The target is a bacterial DUF4145 domain-containing protein.

Target sequence: MIRRLIETLIIESFEKNNISHTIKNQTGDFFYLSDLISKTLTESSWNLSRNARQALPKLKDIGDKSAHSRRFNAVRNDIDKINPQIRVVVQELVYLAGLK

Starting nanobody, numbered sequentially along the chain: QVQLQESGGGLVQAGGSLRLSCAASGGVDSILFMAWFRQAPGKAREFAAGILVKRGRTDYEDSVKGRFTISRDNAKNTMYLQMNSLKPEDTAVYYCAATSLERDPDTGEPILNDYWGKGTQVTVSS

All structures and binding outcomes described here are computed rather than measured.

The first substitution examined is L to M at position 32 of the binder, in CDR1, where leucine rests against target V94. Predicted binding is diminished, and the starting design remains the reference. Methionine reaches target L9 and V90 but gives up V94, which suggests that the compact, branched leucine fits this hydrophobic patch better.

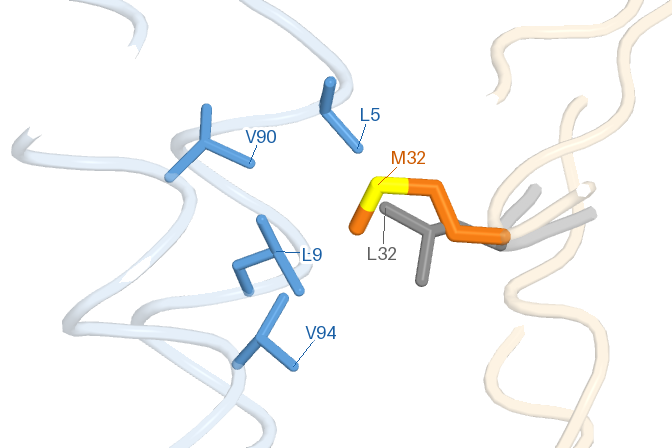
L to M at position 32 beside target L5, L9, V90 and V94, with the old side chain in gray, the new one in orange and target residues in blue. Here and below, any dashes link polar atoms that lie close in one sampled model; a bond that most other predictions lack is treated as absent in the text.

Next in CDR1, F to N at position 33 replaces a ring that lies against target M1, R4, L5 and T8. According to the prediction, this variant binds worse than the reference. Asparagine retains only L5, and although binder E109 gains a salt bridge to target R87, a small polar amide probably cannot cover the helix as the ring does.

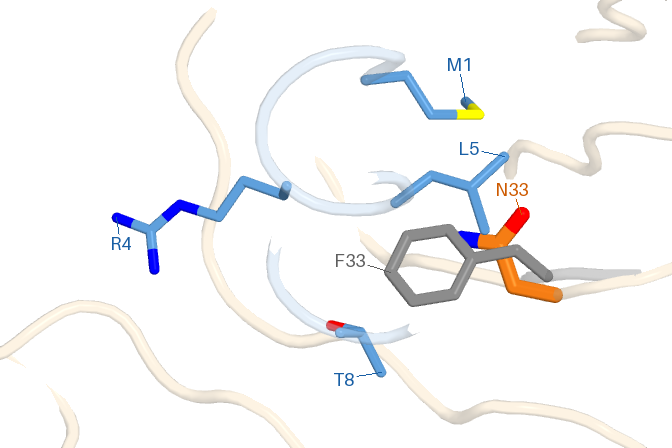
F to N at position 33, with target M1, R4, L5 and T8.

L to Y at position 32 again replaces the leucine touching target V94. The variant is a worse predicted binder than the reference. Tyrosine keeps V94 and adds target L5 and V90, but binder R55 loses its hydrogen bond to the backbone of target A97, and binder L112 leaves target I86. The ring may be accommodated at the expense of the fit elsewhere.

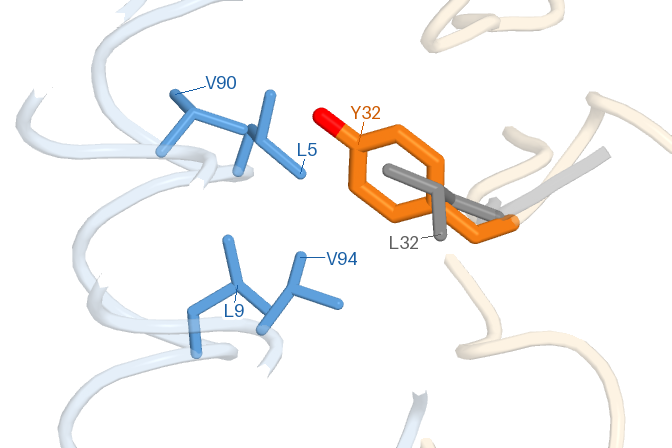
L to Y at position 32, with target L5, L9, V90 and V94.

In CDR3, binder T99 sits against target L5. With T to S at position 99, the modelled complex seems about as tightly bound, and the reference is kept. Serine only grazes target M1 and L5, while binder L112 trades target I86 for L5. The threonine methyl group apparently contributes little.

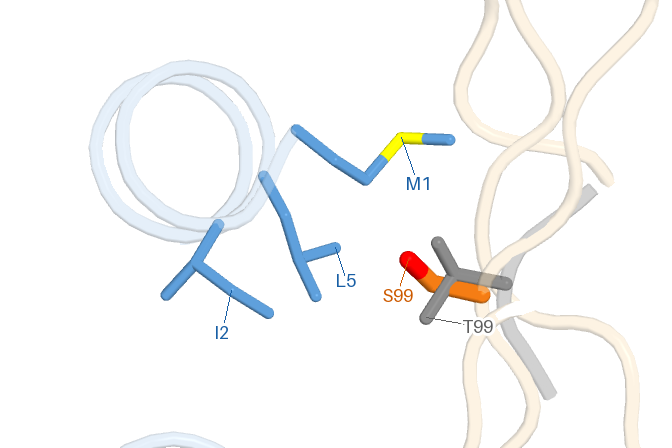
T to S at position 99, with target M1, I2 and L5.

The next variant combines R to K at position 55, D to H at position 59 and I to Y at position 111. In CDR2, R55 forms a salt bridge with target E12 and hydrogen bonds to the backbone of target A97 and G98, while D59 pairs with target R4. I111, in CDR3, brushes target R87. The combination is predicted to leave the binder less tightly bound. Lysine stays close to E12 but loses the salt bridge and backbone bonds, histidine exchanges R4 for a hydrogen bond to target E7 and contact with T8, and tyrosine finds no stable partner. The lost charge pairs are a plausible cause, though no substitution is isolated.

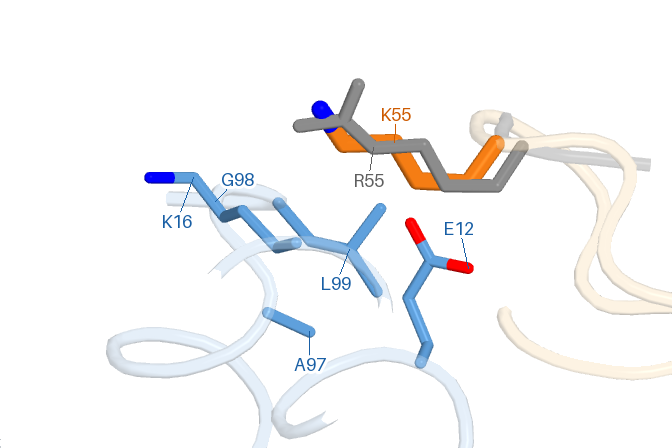
R to K at position 55, with target E12, K16, A97, G98 and L99.

Here T to I at position 99 is examined, replacing the threonine beside target L5. Predicted binding is enhanced, and this variant becomes the reference. Isoleucine contacts target M1, I2 and L5, and binder L112 now meets target I79 through both packing and a backbone hydrogen bond. A larger nonpolar side chain probably fills space that threonine and serine leave open, helping CDR3 settle onto the target.

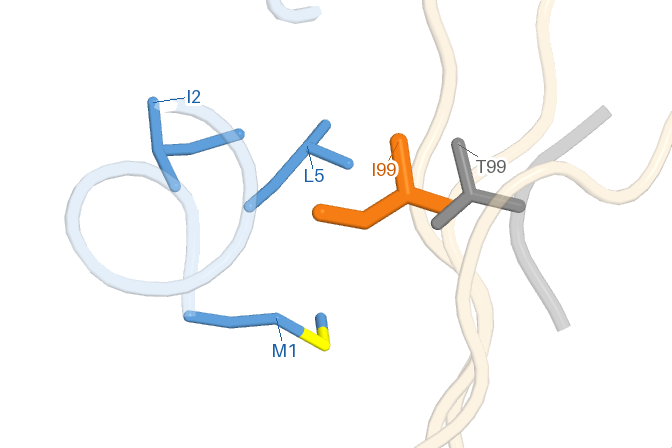
T to I at position 99, with target M1, I2 and L5.

L to F at position 52 alters a CDR2 residue nestled among target T8, L9, E12 and L99. The calculation has this variant binding far worse than the reference. Phenylalanine keeps only T8 and L9, and the backbone bond between binder L112 and target I79 disappears. The rigid ring seems to fit poorly enough to disturb distant contacts.

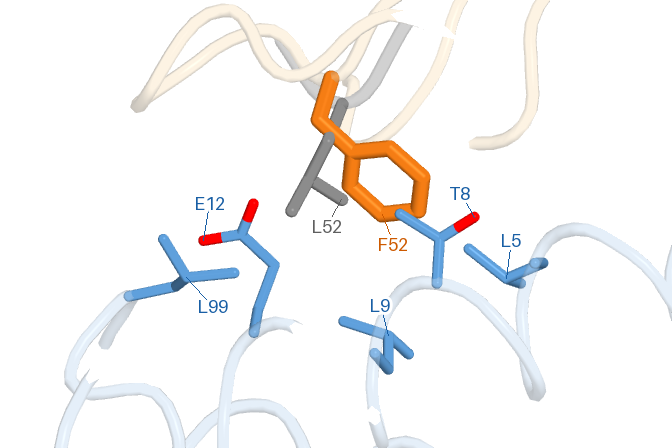
L to F at position 52, with target L5, T8, L9, E12 and L99.

A to F at position 98 enlarges a CDR3 residue that scarcely reaches target M1. The result is a worse predicted binder than the reference. The ring gains no real contact, while binder I99 loses target I2 and binder L112 loses its backbone bond to target I79. Bulk here may displace the loop.

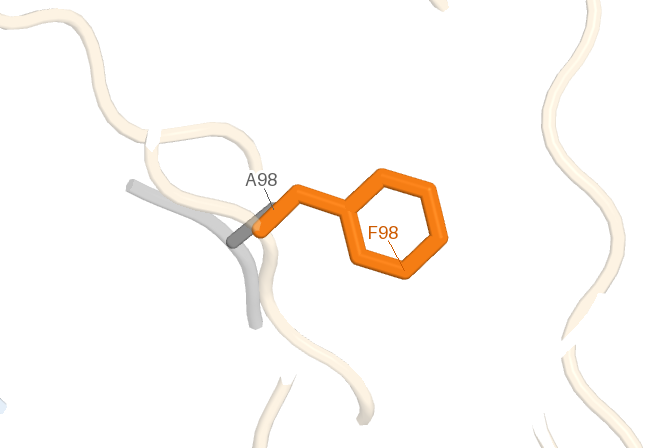
A to F at position 98, with no target residue near enough to be drawn.

The neighbouring binder A97 touches target M1. With A to W at position 97, the modelled complex seems more tightly bound, and this variant, which retains I99, becomes the reference. Tryptophan lies against target I2, and binder Q1 gains a hydrogen bond to target R76, although binder F33 loses target M1 and R4. The indole probably has room to bury hydrophobic surface at the start of the target helix.

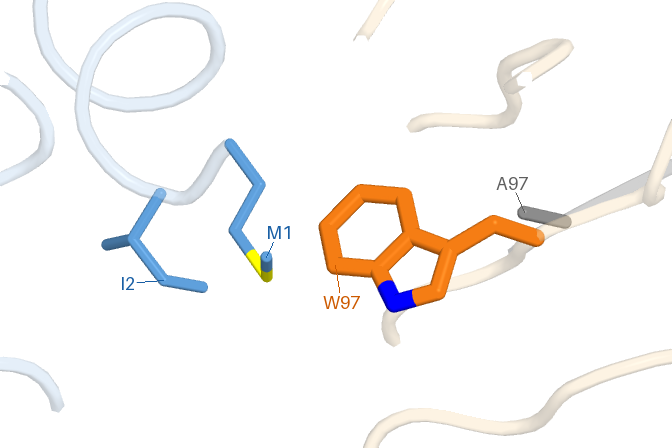
A to W at position 97, with target M1 and I2.

L to A at position 32, D to N at position 114 and Y to A at position 115 are then made together. In the reference, L32 touches target V94, D114 hydrogen bonds to target N77 and rests on I79, and Y115 lies against target R76. The binder is expected to hold the target far less tightly. The pose shifts, with A32 hardly reaching V94, N114 moving to target I82 and A115 making no lasting contact. Weakening separate anchors at once is a likely explanation, but their shares cannot be distinguished.

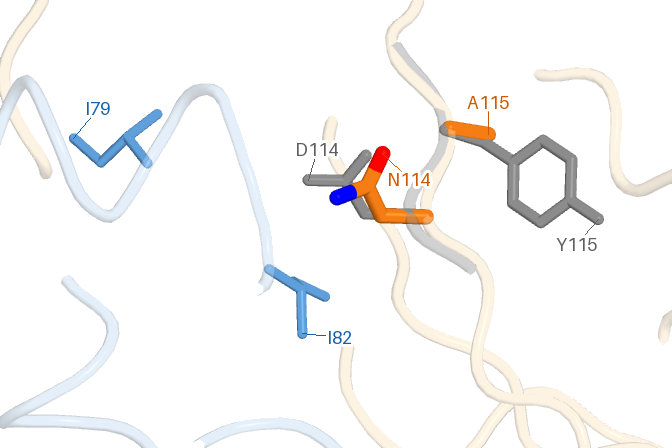
D to N at position 114 and Y to A at position 115, with target I79 and I82 and the old binder superimposed on the new pose.

The next substitution examined is N to W at position 113, where asparagine skims the target stretch from R76 to I79. Predicted binding is essentially unaffected, and the reference stands. Tryptophan lies along target R76, N77 and D78, but binder Q1 loses its hydrogen bond to R76, so gain and loss may cancel.

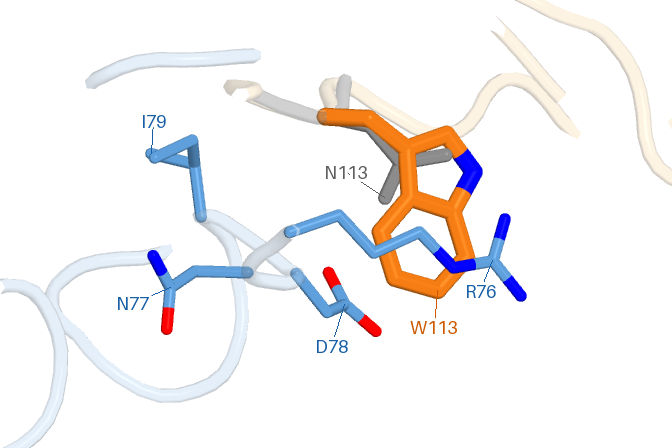
N to W at position 113, with target R76, N77, D78 and I79.

Another variant joins F to L at position 33, R to Q at position 55 and Y to R at position 115. F33 now covers target L5 and T8, R55 holds target E12 and the backbone of A97 and G98, and Y115 touches target R76. According to the prediction, it binds far worse than the reference. The binder adopts a different pose, in which leucine touches target M1 and L5, glutamine makes a hydrogen bond to E12 in place of the salt bridge, and R115 has no steady partner. Repulsion between R115 and target R76 could contribute, but the causes are not separable.

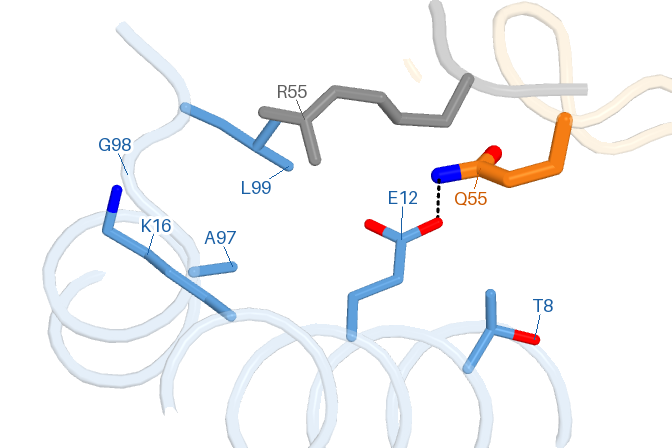
R to Q at position 55, with target T8, E12, K16, A97, G98 and L99.

R to T at position 55 is next combined with P to M at position 110 and I to V at position 111. R55 again starts from its bonds to target E12, A97 and G98, while P110 touches target Q91 and I111 grazes target D78 and R87. This variant is a worse predicted binder than the reference. Threonine merely touches E12, methionine keeps Q91 and adds a backbone hydrogen bond to R87, and valine remains peripheral. Loss of the arginine's polar bonds is the most evident cost, though it is not tested alone.

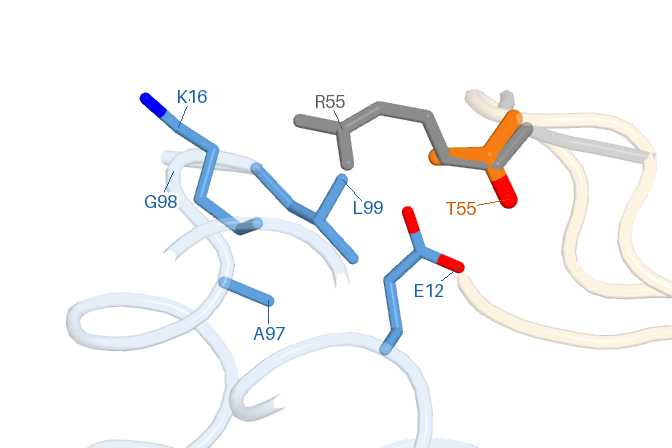
R to T at position 55, with target E12, K16, A97, G98 and L99.

The following variant carries D to N at position 59, L to V at position 112 and Y to A at position 115. D59 pairs with target R4, L112 bonds to the backbone of target I79 and nests among I79, I86, R87 and V90, and Y115 touches target R76. With these substitutions, the modelled complex seems far more loosely bound. The pose shifts, asparagine offers only hydrogen bonds to target R4 and T8, valine keeps just R87 and V90, and alanine leaves R76. The loss of a charge pair and of CDR3 packing may both matter.

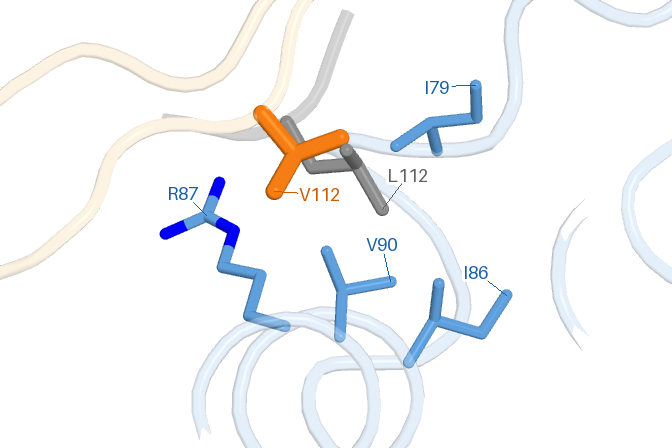
L to V at position 112, with target I79, I86, R87 and V90.

D to E at position 114 lengthens the side chain that hydrogen bonds to target N77 and touches I79. The prediction is that it leaves the binder attached less tightly. Glutamate preserves these interactions and adds packing against N77, while binder Q1 loses target R76. The local contacts do not explain the decline.

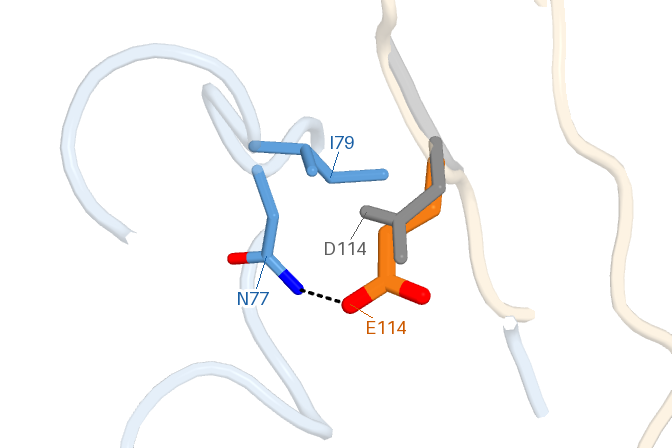
D to E at position 114, with target N77 and I79.

Here F to Y at position 33, N to W at position 113 and D to E at position 114 are examined together. F33 covers target L5 and T8, N113 skims target R76 to I79, and D114 bonds to target N77. Predicted binding is enhanced, and the variant becomes the reference. Tyrosine keeps L5 and T8, tryptophan lies along R76, N77 and D78, and glutamate holds N77 and I79, this time without Q1 losing R76. Since W113 alone is neutral and E114 alone unfavorable, the gain may come from Y33 or from cooperation among the substitutions.

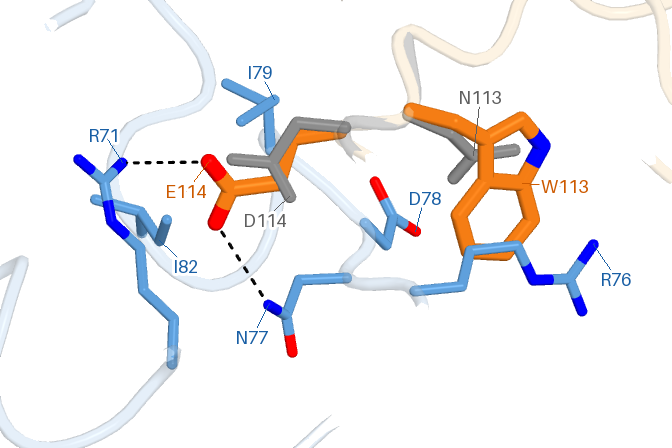
D to E at position 114 and N to W at position 113, with target R71, R76, N77, D78, I79 and I82.

L to F at position 32 returns to the leucine against target V94. According to the prediction, this variant binds far worse than the reference. Phenylalanine touches target L9, V90 and V94, so the contacts alone do not account for the drop. As with methionine and tyrosine, reaching further does not help, which suggests a site with little tolerance for shapes larger than leucine.

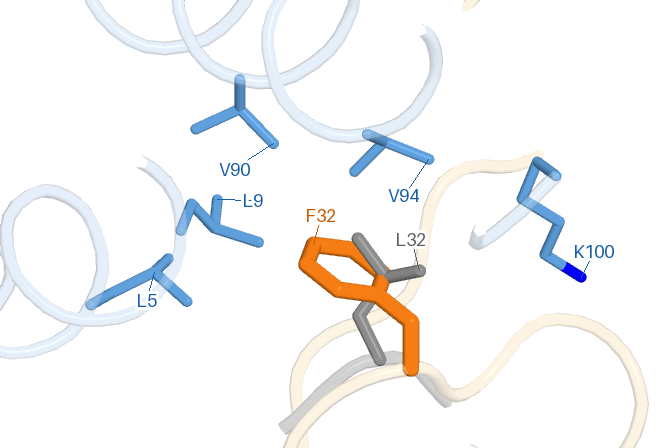
L to F at position 32, with target L5, L9, V90, V94 and K100.

I to K at position 111 replaces a residue only loosely touching target D78 and R87. The variant is about as good a predicted binder as the reference and is not carried forward. Lysine forms a salt bridge with D78, but such a pair at the rim is probably exposed to water and worth little.

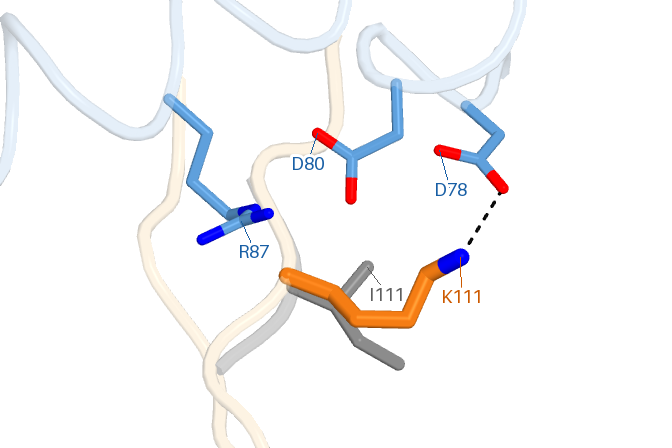
I to K at position 111, with target D78, D80 and R87.

The best design overall therefore carries Y33, W97, I99, W113 and E114. Its interface is confidently modelled, and it is predicted to bind far better than the starting nanobody.

Final sequence: QVQLQESGGGLVQAGGSLRLSCAASGGVDSILYMAWFRQAPGKAREFAAGILVKRGRTDYEDSVKGRFTISRDNAKNTMYLQMNSLKPEDTAVYYCWAISLERDPDTGEPILWEYWGKGTQVTVSS

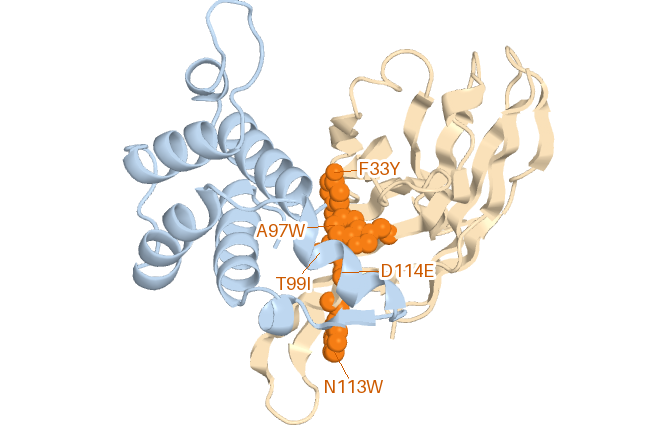
The final complex, with the target in pale blue, the binder in pale orange and the side chains that differ from the start as orange spheres.

For this target, the predictions favor hydrophobic coverage of the start of its first helix, with binder W97 on M1 and I2, binder I99 on L5, and an aromatic residue at position 33 over L5 and T8. They favor leucine at binder positions 32 and 52, facing target V94 and the T8, E12 and L99 patch respectively. The stronger models also retain complementary charges, pairing binder R55 and R57 with target E12 and E15, and binder D59 and E61 with target R4, although R55 and D59 are varied only in combinations and the others not at all. Further along, they keep binder L112 against target I79, I86 and V90, and binder W113, E114 and Y115 along the target strand from R76 to D78, with W113 and E114 supported only in combination with Y33. The predictions disfavor larger side chains at position 32, phenylalanine at 52 or 98, asparagine at 33, and combinations that strip away the CDR2 salt bridges or Y115, and they offer no clear reward for an added charge pair at position 111.